Contact by contact: a helical minibinder on limonene-1,2-epoxide hydrolase

The surface covered here belongs to limonene-1,2-epoxide hydrolase from Streptosporangiales, and it has two chemical characters. One side is acidic: Asp62, Asp66 and Asp67 lie on a helix, with Tyr37 close by. The other is mostly nonpolar, running from Pro74 and Ile75 through Val77 and Pro78 to Val106 and Phe107, then on to the loop residues Phe143, Gly145, His146 and Val150. The target chain, which may be one domain of a longer protein, reads:

Target sequence: MKGEVRAKEQDHDHHRPRAVVIRYVEAVRDGDADVIYDSFAADATWHYPGDLPISKTWHGRDAIVDDFLGGMGPILVPGSMTIELVGTIAEGDRVVAEWTSKADTVFGTVYDNRCIGVFTVRDGKITSVVEYSDTRHVAAALFPGHGAPVLARTVQAP

The binder is an 87-residue minibinder that meets this surface with its helices 2 and 4.

Starting design: ETLLEEYIIALIELAASDRDVLYEVIEILQDLAKDADPDDIKVYKAVIKELKKKRKKAKGKNKKFYSALISFFKQLIKRLRRRRRKR

The two are predicted to dock like this:
């Protein structure tokens, strides 16, 4: 009775947690805004590590897509971004994805990072992400003026 | 023409002429986009049109800066159109 691997129940592979996460990362790589938006549950969360302007738990799909991901827009030079999925490890509803991200910035710095996200997927949608990355590099590349505003320094100086 | 358009263009021009404030101007634009209203889509289209003119005349770092902002405001308009459809 067992032994047939449910072979073609695999026809629903595109809804399985691993496939959902891979499709998302590829959509980010390709700039497919509709797929990016549709990948998240409406109440999804994304936790970004460290002590940076983006280092918090983002609540809701609109905040994740528009404010967290989209908020990088004025920093990154269009056409300079490359994203490469290194691999995934999945168990149940959880998927660990590793990817690399590279880009030129308007500051003249180069962003070049390796990242891991722990994704939880339910009903074909990402419901949470906990990200880990080199936040020292992120600070240097994407937020080089953070913590030392020129205007405030001028008023406070001497 | 509008006060919002003039404000955005003035910030962009300041950052283009003074790299010391570039980071702060980008933060201001990011914050402004968080509270953007779909009724202002025509303003952001006008900003894009002006950015394209500036980019044609720009060199080096400012050309990259204007390209990043054009992409940013295009994405903002797409977001605001999605928000309008939900209403």
């Amino acid at each position: 009775m067992k032994g047939e691997v449910r072979a073609k129940e695999q026809d629903h592979d595109h809804h399985r947690p691993r496939a959902v996460v891979i499709r998302y990362v590829e959509a980010v790589r390709d700039g497919d805004a509709d797929v990016i938006y549709d990948s998240f549950a409406a109440d999804a969360t994304w936790h970004y590590p460290g002590d940076l302007p983006i280092s918090k738990t983002w609540h809701g799909r609109d905040a994740i897509v528009d404010d967290f991901l989209g908020g990088m827009g004025p920093i990154l030079v269009p056409g300079s971004m490359t994203i490469e999925l290194v691999g995934t490890i999945a168990e149940g509803d959880r998927v660990v994805a590793e990817w690399t991200s590279k880009a030129d910035t308007v500051f003249g710095t180069v962003y070049d990072n390796r990242c891991i996200g722990v994704f939880t997927v339910r009903d074909g949608k990402i419901t949470s992400v906990v990200e880990y990355s080199d936040t020292r590099h992120v600070a240097a590349a994407l937020f080089p003026g953070h913590g030392a505003p020129v205007l405030a320094r001028t008023v406070q100086a001497p | 023409e509008t006060l919002l358009e003039e404000y955005i263009i003035a910030l962009i021009e300041l950052a283009a002429s003074d790299r010391d404030v570039l980071y702060e101007v980008i933060e201001i634009l990011q914050d402004l986009a968080k509270d953007a209203d779909p009724d202002d889509i025509k303003v952001y289209k006008a900003v894009i049109k002006e950015l394209k003119k500036k980019r044609k005349k720009a060199k080096g770092k400012n050309k990259k800066f204007y390209s990043a902002l054009i992409s940013f405001f295009k994405q903002l308009i797409k977001r605001l159109r999605r928000r309008r459809r939900k209403r």

In helix 2, the binder's Leu22, Tyr23 and Ile26 cover target residues around Phe107, while Arg19, Glu24 and Gln30 hydrogen-bond to the target's backbone. In helix 4, Phe65, Ala68, Leu69 and Phe72 meet the nonpolar side, and Arg79, Arg82 and Lys86 face the aspartates. The structures and outcomes described here are all computed, not measured: they are what a prediction model leads us to expect, and real binding may differ. Each mutant is built on the current lead, at first the starting design, and replaces it only if the prediction clearly favors it.

The first mutant carries p.Phe65Asn, in helix 4. Predicted binding is much weaker, and the starting design remains the current lead. Phe65 sits against the target's Val106, and Asn65 still touches it. Probably the polar amide is a poor partner for valine, where an aromatic ring suits it. The binder's Arg19 also loses its hydrogen bond to the Val106 backbone, and Leu69 loses Pro74.

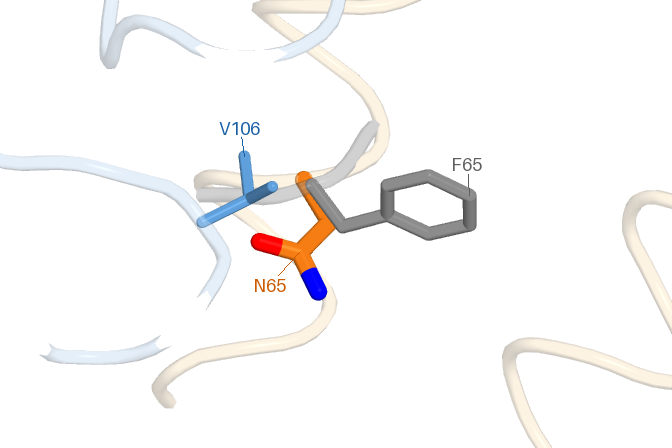
p.Phe65Asn beside the target's Val106, with the old side chain in gray, the new one in orange and the target in blue. These views use one predicted model apiece and draw its polar contacts as dashes; a bond that most other predictions lack is treated as absent in the text.

The next mutant combines p.Leu22Thr and p.Tyr23Ala, neighbors in helix 2. It comes out behind in the prediction, so the current lead is unchanged. Leu22 touches Val106 and Phe107, but Thr22 keeps only Phe107. Tyr23 reaches Phe107, Phe143, Gly145 and His146, and Ala23 also keeps only Phe107. The likely reason is size: two smaller side chains cover less of this surface, though the mutant cannot say which loss matters more.

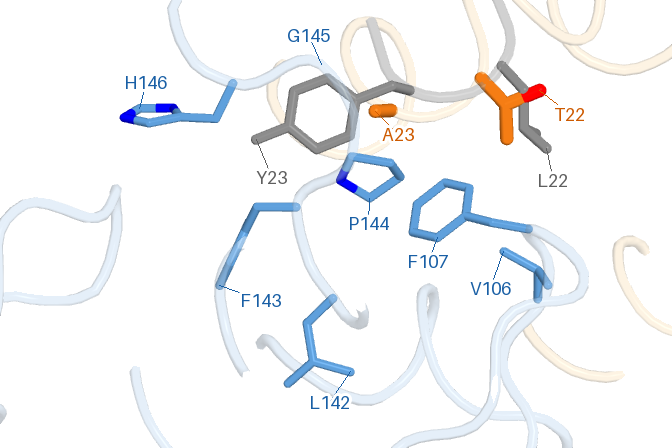
p.Leu22Thr and p.Tyr23Ala near the target's Val106, Phe107, Phe143 and His146.

Another helix 2 pair is p.Tyr23Phe with p.Ile26Val. Together they are predicted to weaken binding, and the lead stays as it was. Phe23 keeps Phe107 and Phe143 but exchanges Gly145 and His146 for Pro144. Val26 holds on to Pro74 and loses Phe107. The shorter valine may simply reach less of the target, but the two effects are not separated.

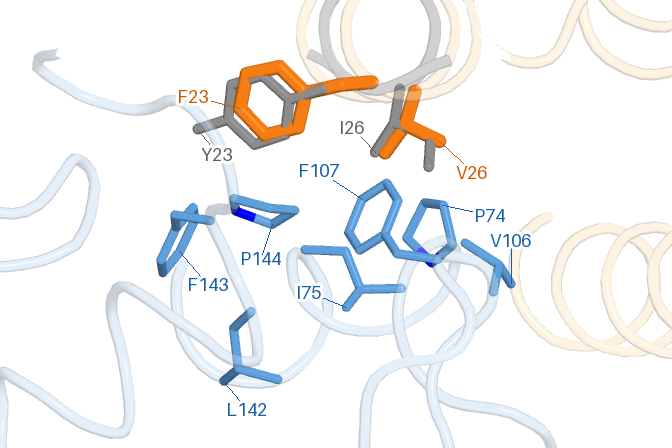
p.Tyr23Phe and p.Ile26Val near the target's Pro74, Phe107 and Phe143.

Three substitutions come together in the next mutant: p.Glu24Asp and p.Ile26Val in helix 2, and p.Ala68Ser in helix 4. The modelled interaction gets weaker, and the current lead is kept. Glu24 hydrogen-bonds to the backbone of Val150, whereas Asp24 has no lasting contact, perhaps because its side chain is shorter. Val26 keeps both Pro74 and Phe107. Ser68 even gains hydrogen bonds to the backbone of Gly73, Pro74 and Leu76, yet the mutant as a whole does not benefit.

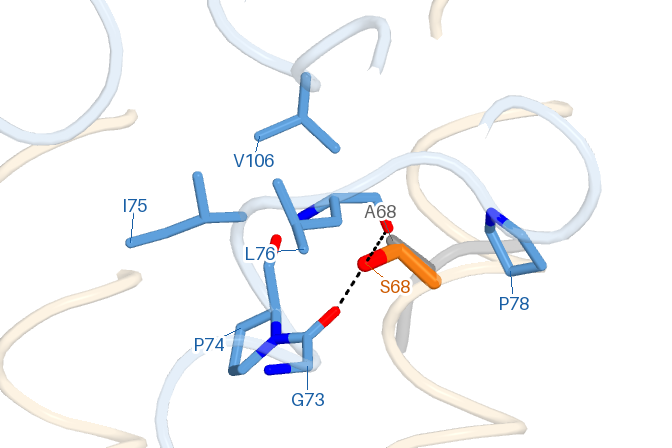
p.Ala68Ser near the target's Gly73, Pro74 and Leu76.

p.Tyr23Phe returns, this time with p.Lys64Arg in helix 4. This pair is predicted to impair binding, and the lead does not change. Phe23 touches the same four target residues as Tyr23, and Arg64 stays against Val77 as Lys64 does, with its positive charge intact. The listed contacts therefore do not explain the drop.

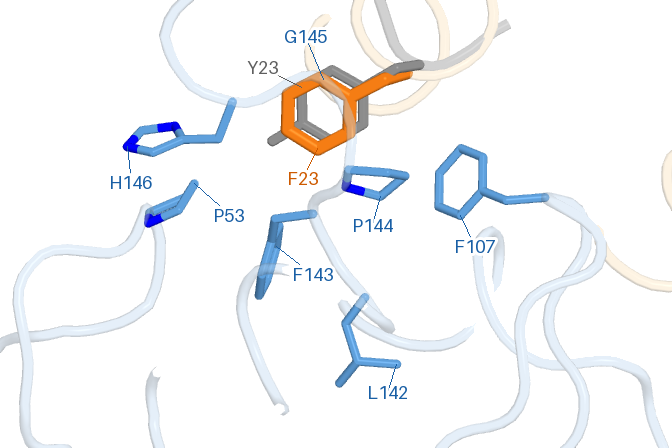
p.Tyr23Phe near the target's Phe107, Phe143, Gly145 and His146.

Next come p.Val21Leu and p.Tyr23His, both in helix 2. Predicted binding is about the same, so the current lead is retained. Val21 has only a marginal contact with Val150, while the larger Leu21 rests on Val150 and Leu151. His23 gives up Phe143 and His146 but keeps Phe107 and Gly145, adding a hydrogen bond to the Gly145 backbone. Gains and losses may roughly cancel.

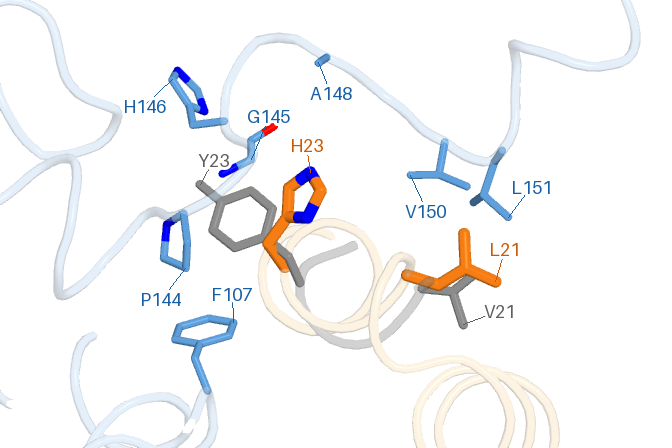
p.Val21Leu and p.Tyr23His near the target's Phe107, Gly145, Val150 and Leu151.

A single substitution follows in helix 4, p.Leu76Val. The mutant comes out ahead in the prediction and becomes the current lead. Neither Leu76 nor Val76 makes a lasting contact with the target, so the interface offers no explanation. An effect within the binder itself is possible, but nothing here shows one.

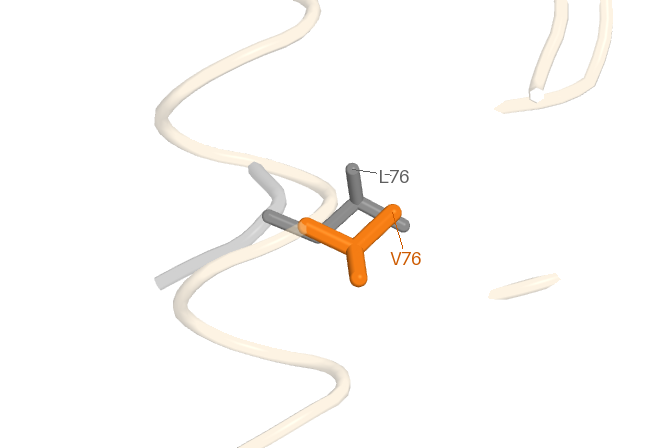
p.Leu76Val, with no target residue close enough to be drawn.

On this new lead, p.Gln30Leu in helix 2 is joined by p.Lys61Leu in helix 4. Predicted binding is stronger, and both substitutions are carried forward. Gln30 hydrogen-bonds to the Gly71 backbone and touches Pro74; Leu30 gives up the hydrogen bond but stays against both residues. Lys61 has no lasting contact, whereas Leu61 meets Phe107 and Gly108. Nonpolar side chains plausibly suit these neighbors better, although the pair does not show how the gain is shared.

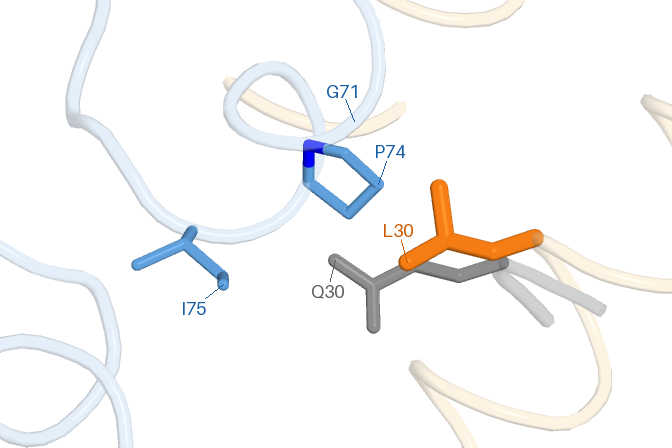
p.Gln30Leu near the target's Gly71, Pro74 and Ile75.

The following mutant holds p.Leu22Trp and p.Leu30Trp in helix 2 and p.Arg82Met in helix 4. The modelled interaction gets much weaker, and the lead stands. Trp22 keeps Val106 and Phe107, while Trp30 keeps Gly71 but loses Pro74. Arg82 has salt bridges with Asp62 and Asp66 and a contact with Tyr37; Met82 retains none of these. Loss of the positive charge beside the aspartates is a likely contributor, but the two bulky tryptophans may matter too.

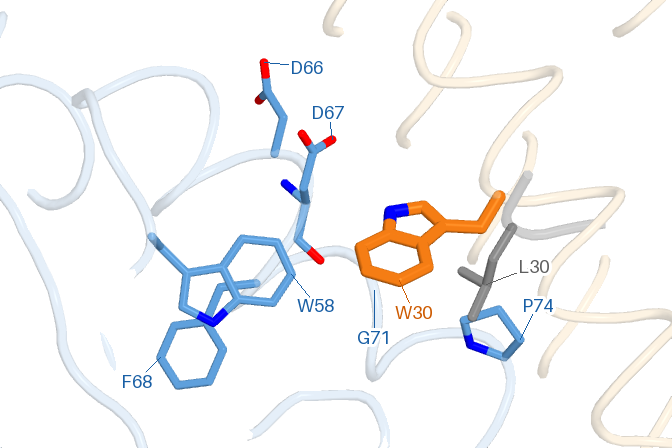
p.Leu30Trp near the target's Trp58, Asp67, Gly71 and Pro74.

Position 65 is changed again, now by p.Phe65Ile alone. This substitution is predicted to weaken binding, so the current lead is unchanged. Ile65 still rests on Val106, but the binder's Arg19 loses its hydrogen bond to the Val106 backbone and Phe72 loses Gly73. Isoleucine is nonpolar like phenylalanine, so the shortfall may come from its smaller size and missing aromatic ring.

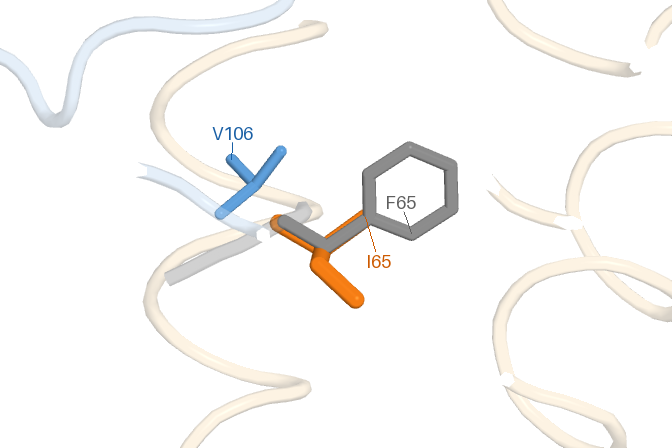
p.Phe65Ile beside the target's Val106.

Three helix 4 substitutions are tested at once: p.Leu69Tyr, p.Arg79His and p.Arg82Leu. Predicted binding is far weaker, and the lead is not replaced. Tyr69 stays on Pro74, and His79 keeps a hydrogen bond to Asp66 but not the salt bridge. Leu82 gives up Tyr37 and both salt bridges, leaving only marginal contact with Ala33 and Asp34. The binder's Lys34 gains a salt bridge with Asp67, which evidently does not make up the difference. Lost positive charge is the simplest explanation, with the three changes left unseparated.

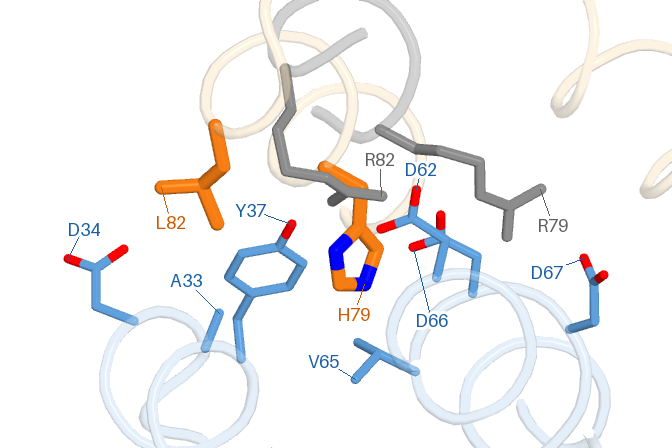
p.Arg79His and p.Arg82Leu near the target's Tyr37, Asp62, Asp66 and Asp67.

One substitution from each helix makes up the next mutant, p.Leu30Lys from helix 2 and p.Phe72Ser from helix 4. It falls behind in the prediction, and the current lead remains. Lys30 touches Gly71 and Pro74 as Leu30 does and adds a hydrogen bond to the Gly71 backbone. Ser72 also keeps its partners, Gly73 and Pro74. Polar side chains probably suit this nonpolar stretch less well, and contacts made by the binder's Ile26, Leu61 and Leu69 are lost as well.

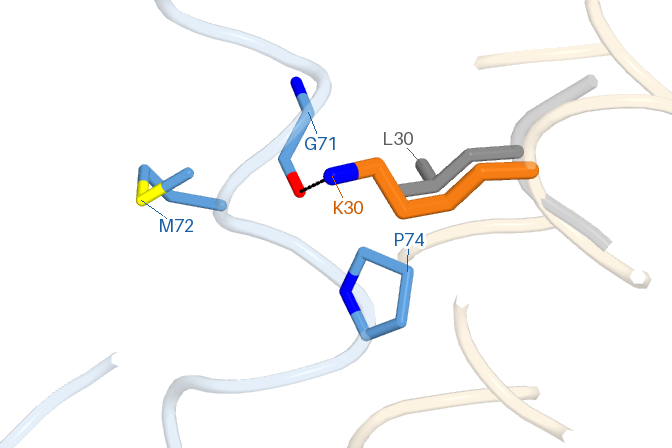
p.Leu30Lys near the target's Gly71, Met72 and Pro74.

p.Tyr23Phe is next paired with p.Arg82Asn. Together they are predicted to impair binding, and the lead is kept. Phe23 retains Phe143 but not Phe107 or His146. Asn82 loses Tyr37 and both salt bridges. The adjacent Arg83 picks up Tyr37 and a salt bridge with Asp62, which may compensate in part, since a positive charge still faces the acidic helix.

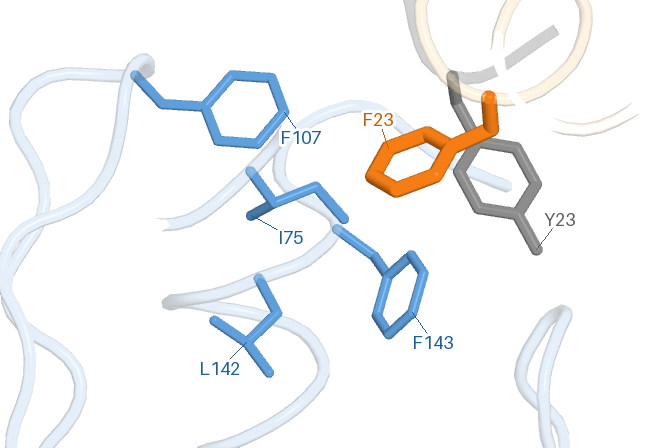
p.Tyr23Phe near the target's Ile75, Phe107 and Phe143, with the old binder laid onto the new pose.

Three more helix 4 positions change together: p.Phe72Tyr, p.Gln75Phe and p.Arg79Val. The modelled interaction gets stronger, and all three join the current lead. Tyr72 keeps Gly73 and Pro74. Gln75 has no lasting contact, while Phe75 lies against Asp66 and Gly70. Arg79 loses its salt bridge and hydrogen bond to Asp66, though Val79 still touches that residue. The new contact from the large Phe75 may outweigh the lost charge, but no single substitution can take the credit.

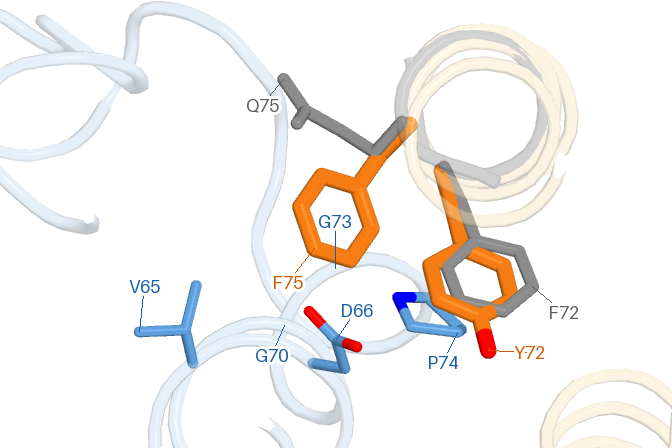
p.Phe72Tyr and p.Gln75Phe near the target's Asp66, Gly70, Gly73 and Pro74.

The next mutant takes p.Asp18Asn, in the loop before helix 2, with p.Tyr23Phe and p.Glu27Met within the helix. Binding is predicted to hold about level, so the lead does not move. Position 18 lacks a lasting contact either way, and Phe23 keeps all four of Tyr23's partners. Met27 has slight contact with Pro53 and Phe143, where Glu27 has it with Pro53 alone. With so little altered at the interface, a level result is unsurprising.

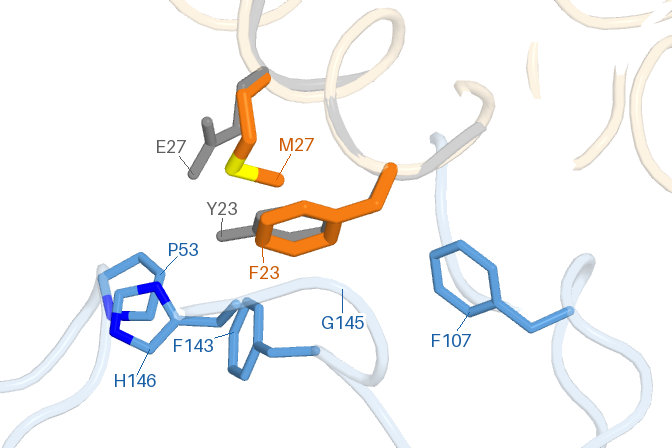
p.Tyr23Phe and p.Glu27Met near the target's Pro53, Phe107, Phe143 and His146.

In helix 4, p.Arg83Tyr is tried by itself. It makes almost no difference to predicted binding, and the current lead is retained. Arg83 forms a salt bridge with Asp66, and Tyr83 replaces it with a hydrogen bond to the same residue. A polar, uncharged partner seems to be enough here.

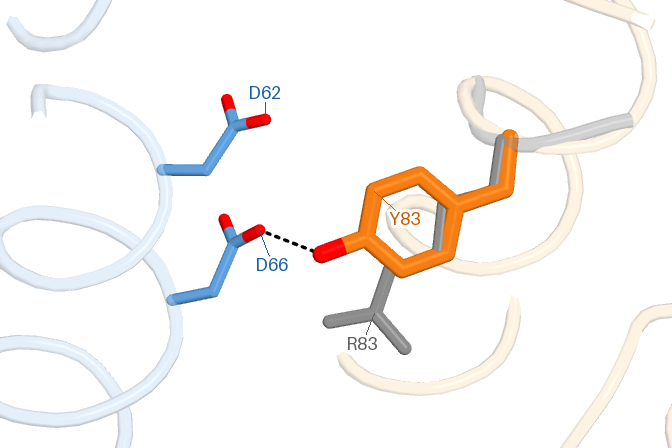
p.Arg83Tyr near the target's Asp62 and Asp66.

Two leucines of helix 4 become lysines in the mutant with p.Leu61Lys and p.Leu69Lys. Predicted binding is much weaker, and the lead stays in place. Lys61 loses Gly108. Lys69 keeps Pro74 and adds a hydrogen bond to its backbone, yet the binder's Leu22, Tyr23 and Ile26 each lose a contact. Charged side chains are probably unwelcome among these nonpolar residues, though the two positions are not separated.

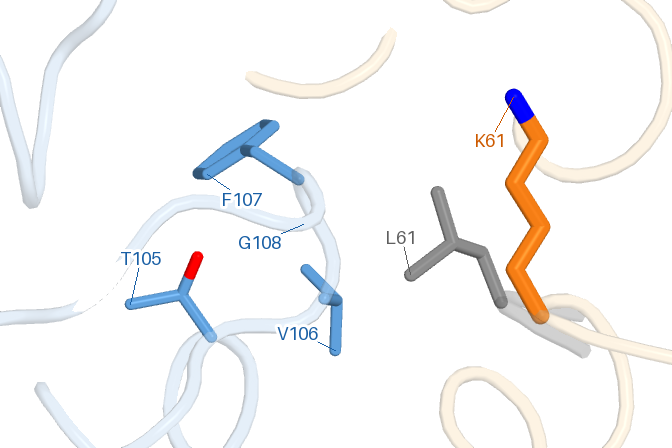
p.Leu61Lys near the target's Thr105, Val106, Phe107 and Gly108.

One more mutant changes only helix 4's Arg82, through p.Arg82Tyr. It is predicted to weaken binding greatly, and the current lead is untouched. Tyr82 keeps neither the contact with Tyr37 nor the salt bridges with Asp62 and Asp66, and the binder's Lys86 loses its own links to Tyr37 and Asp62. Tyrosine carries no positive charge to offer the aspartates, which probably accounts for much of the loss.

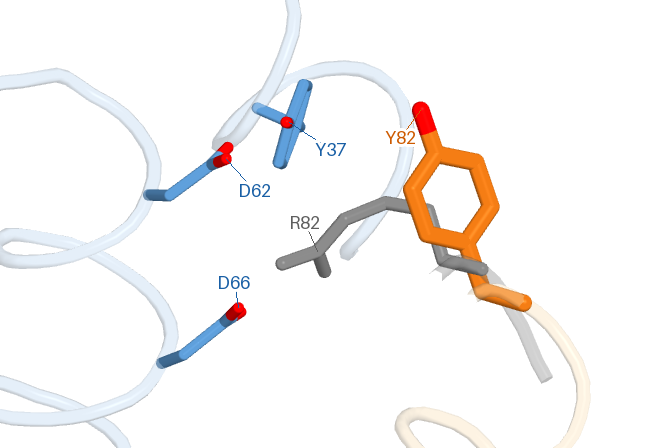
p.Arg82Tyr near the target's Tyr37, Asp62 and Asp66.

The best design overall is therefore the mutant that brought in Tyr72, Phe75 and Val79, on top of Leu30, Leu61 and Val76. Its predicted binding is far stronger than that of the starting design.

Final design: ETLLEEYIIALIELAASDRDVLYEVIEILLDLAKDADPDDIKVYKAVIKELKKKRKKAKGLNKKFYSALISYFKFVIKVLRRRRRKR

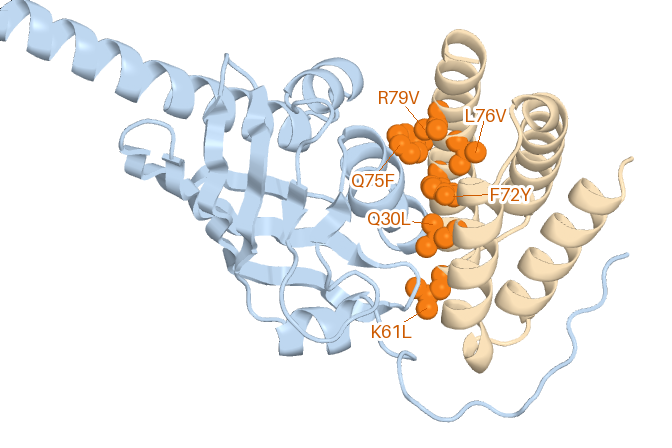
The whole final complex, with the target in pale blue, the binder in pale orange and the side chains that differ from the start as orange spheres.

What does this target want from a binder? On the acidic side, the predictions favor a positive charge at position 82, facing Asp62 and Asp66. Tyrosine there is costly on its own, and methionine, leucine and asparagine appear only in weaker mutants. Lys86 makes similar contacts but is never varied. Not every arginine is essential: position 83 accepts tyrosine, and position 79 accepts valine alongside Tyr72 and Phe75.

On the nonpolar side, position 65 calls for phenylalanine against Val106, since both asparagine and isoleucine do worse alone. Leucine is the best choice seen at 22, 30, 61 and 69, and isoleucine at 26, but the evidence comes from combined substitutions. Lysine at 30, 61 or 69 is best avoided, even where it gains a hydrogen bond. Large aromatics look useful at 72 and 75, again only as part of a group, whereas tryptophan at 22 and 30 appears only in a much weaker mutant.

Position 23 is more forgiving. Histidine and phenylalanine can each hold predicted binding level in some combinations, though phenylalanine also appears in weaker ones, and alanine appears only in a weaker pair. Valine at 76 helps by itself for reasons the contacts do not reveal, a reminder that residues away from the interface can matter too.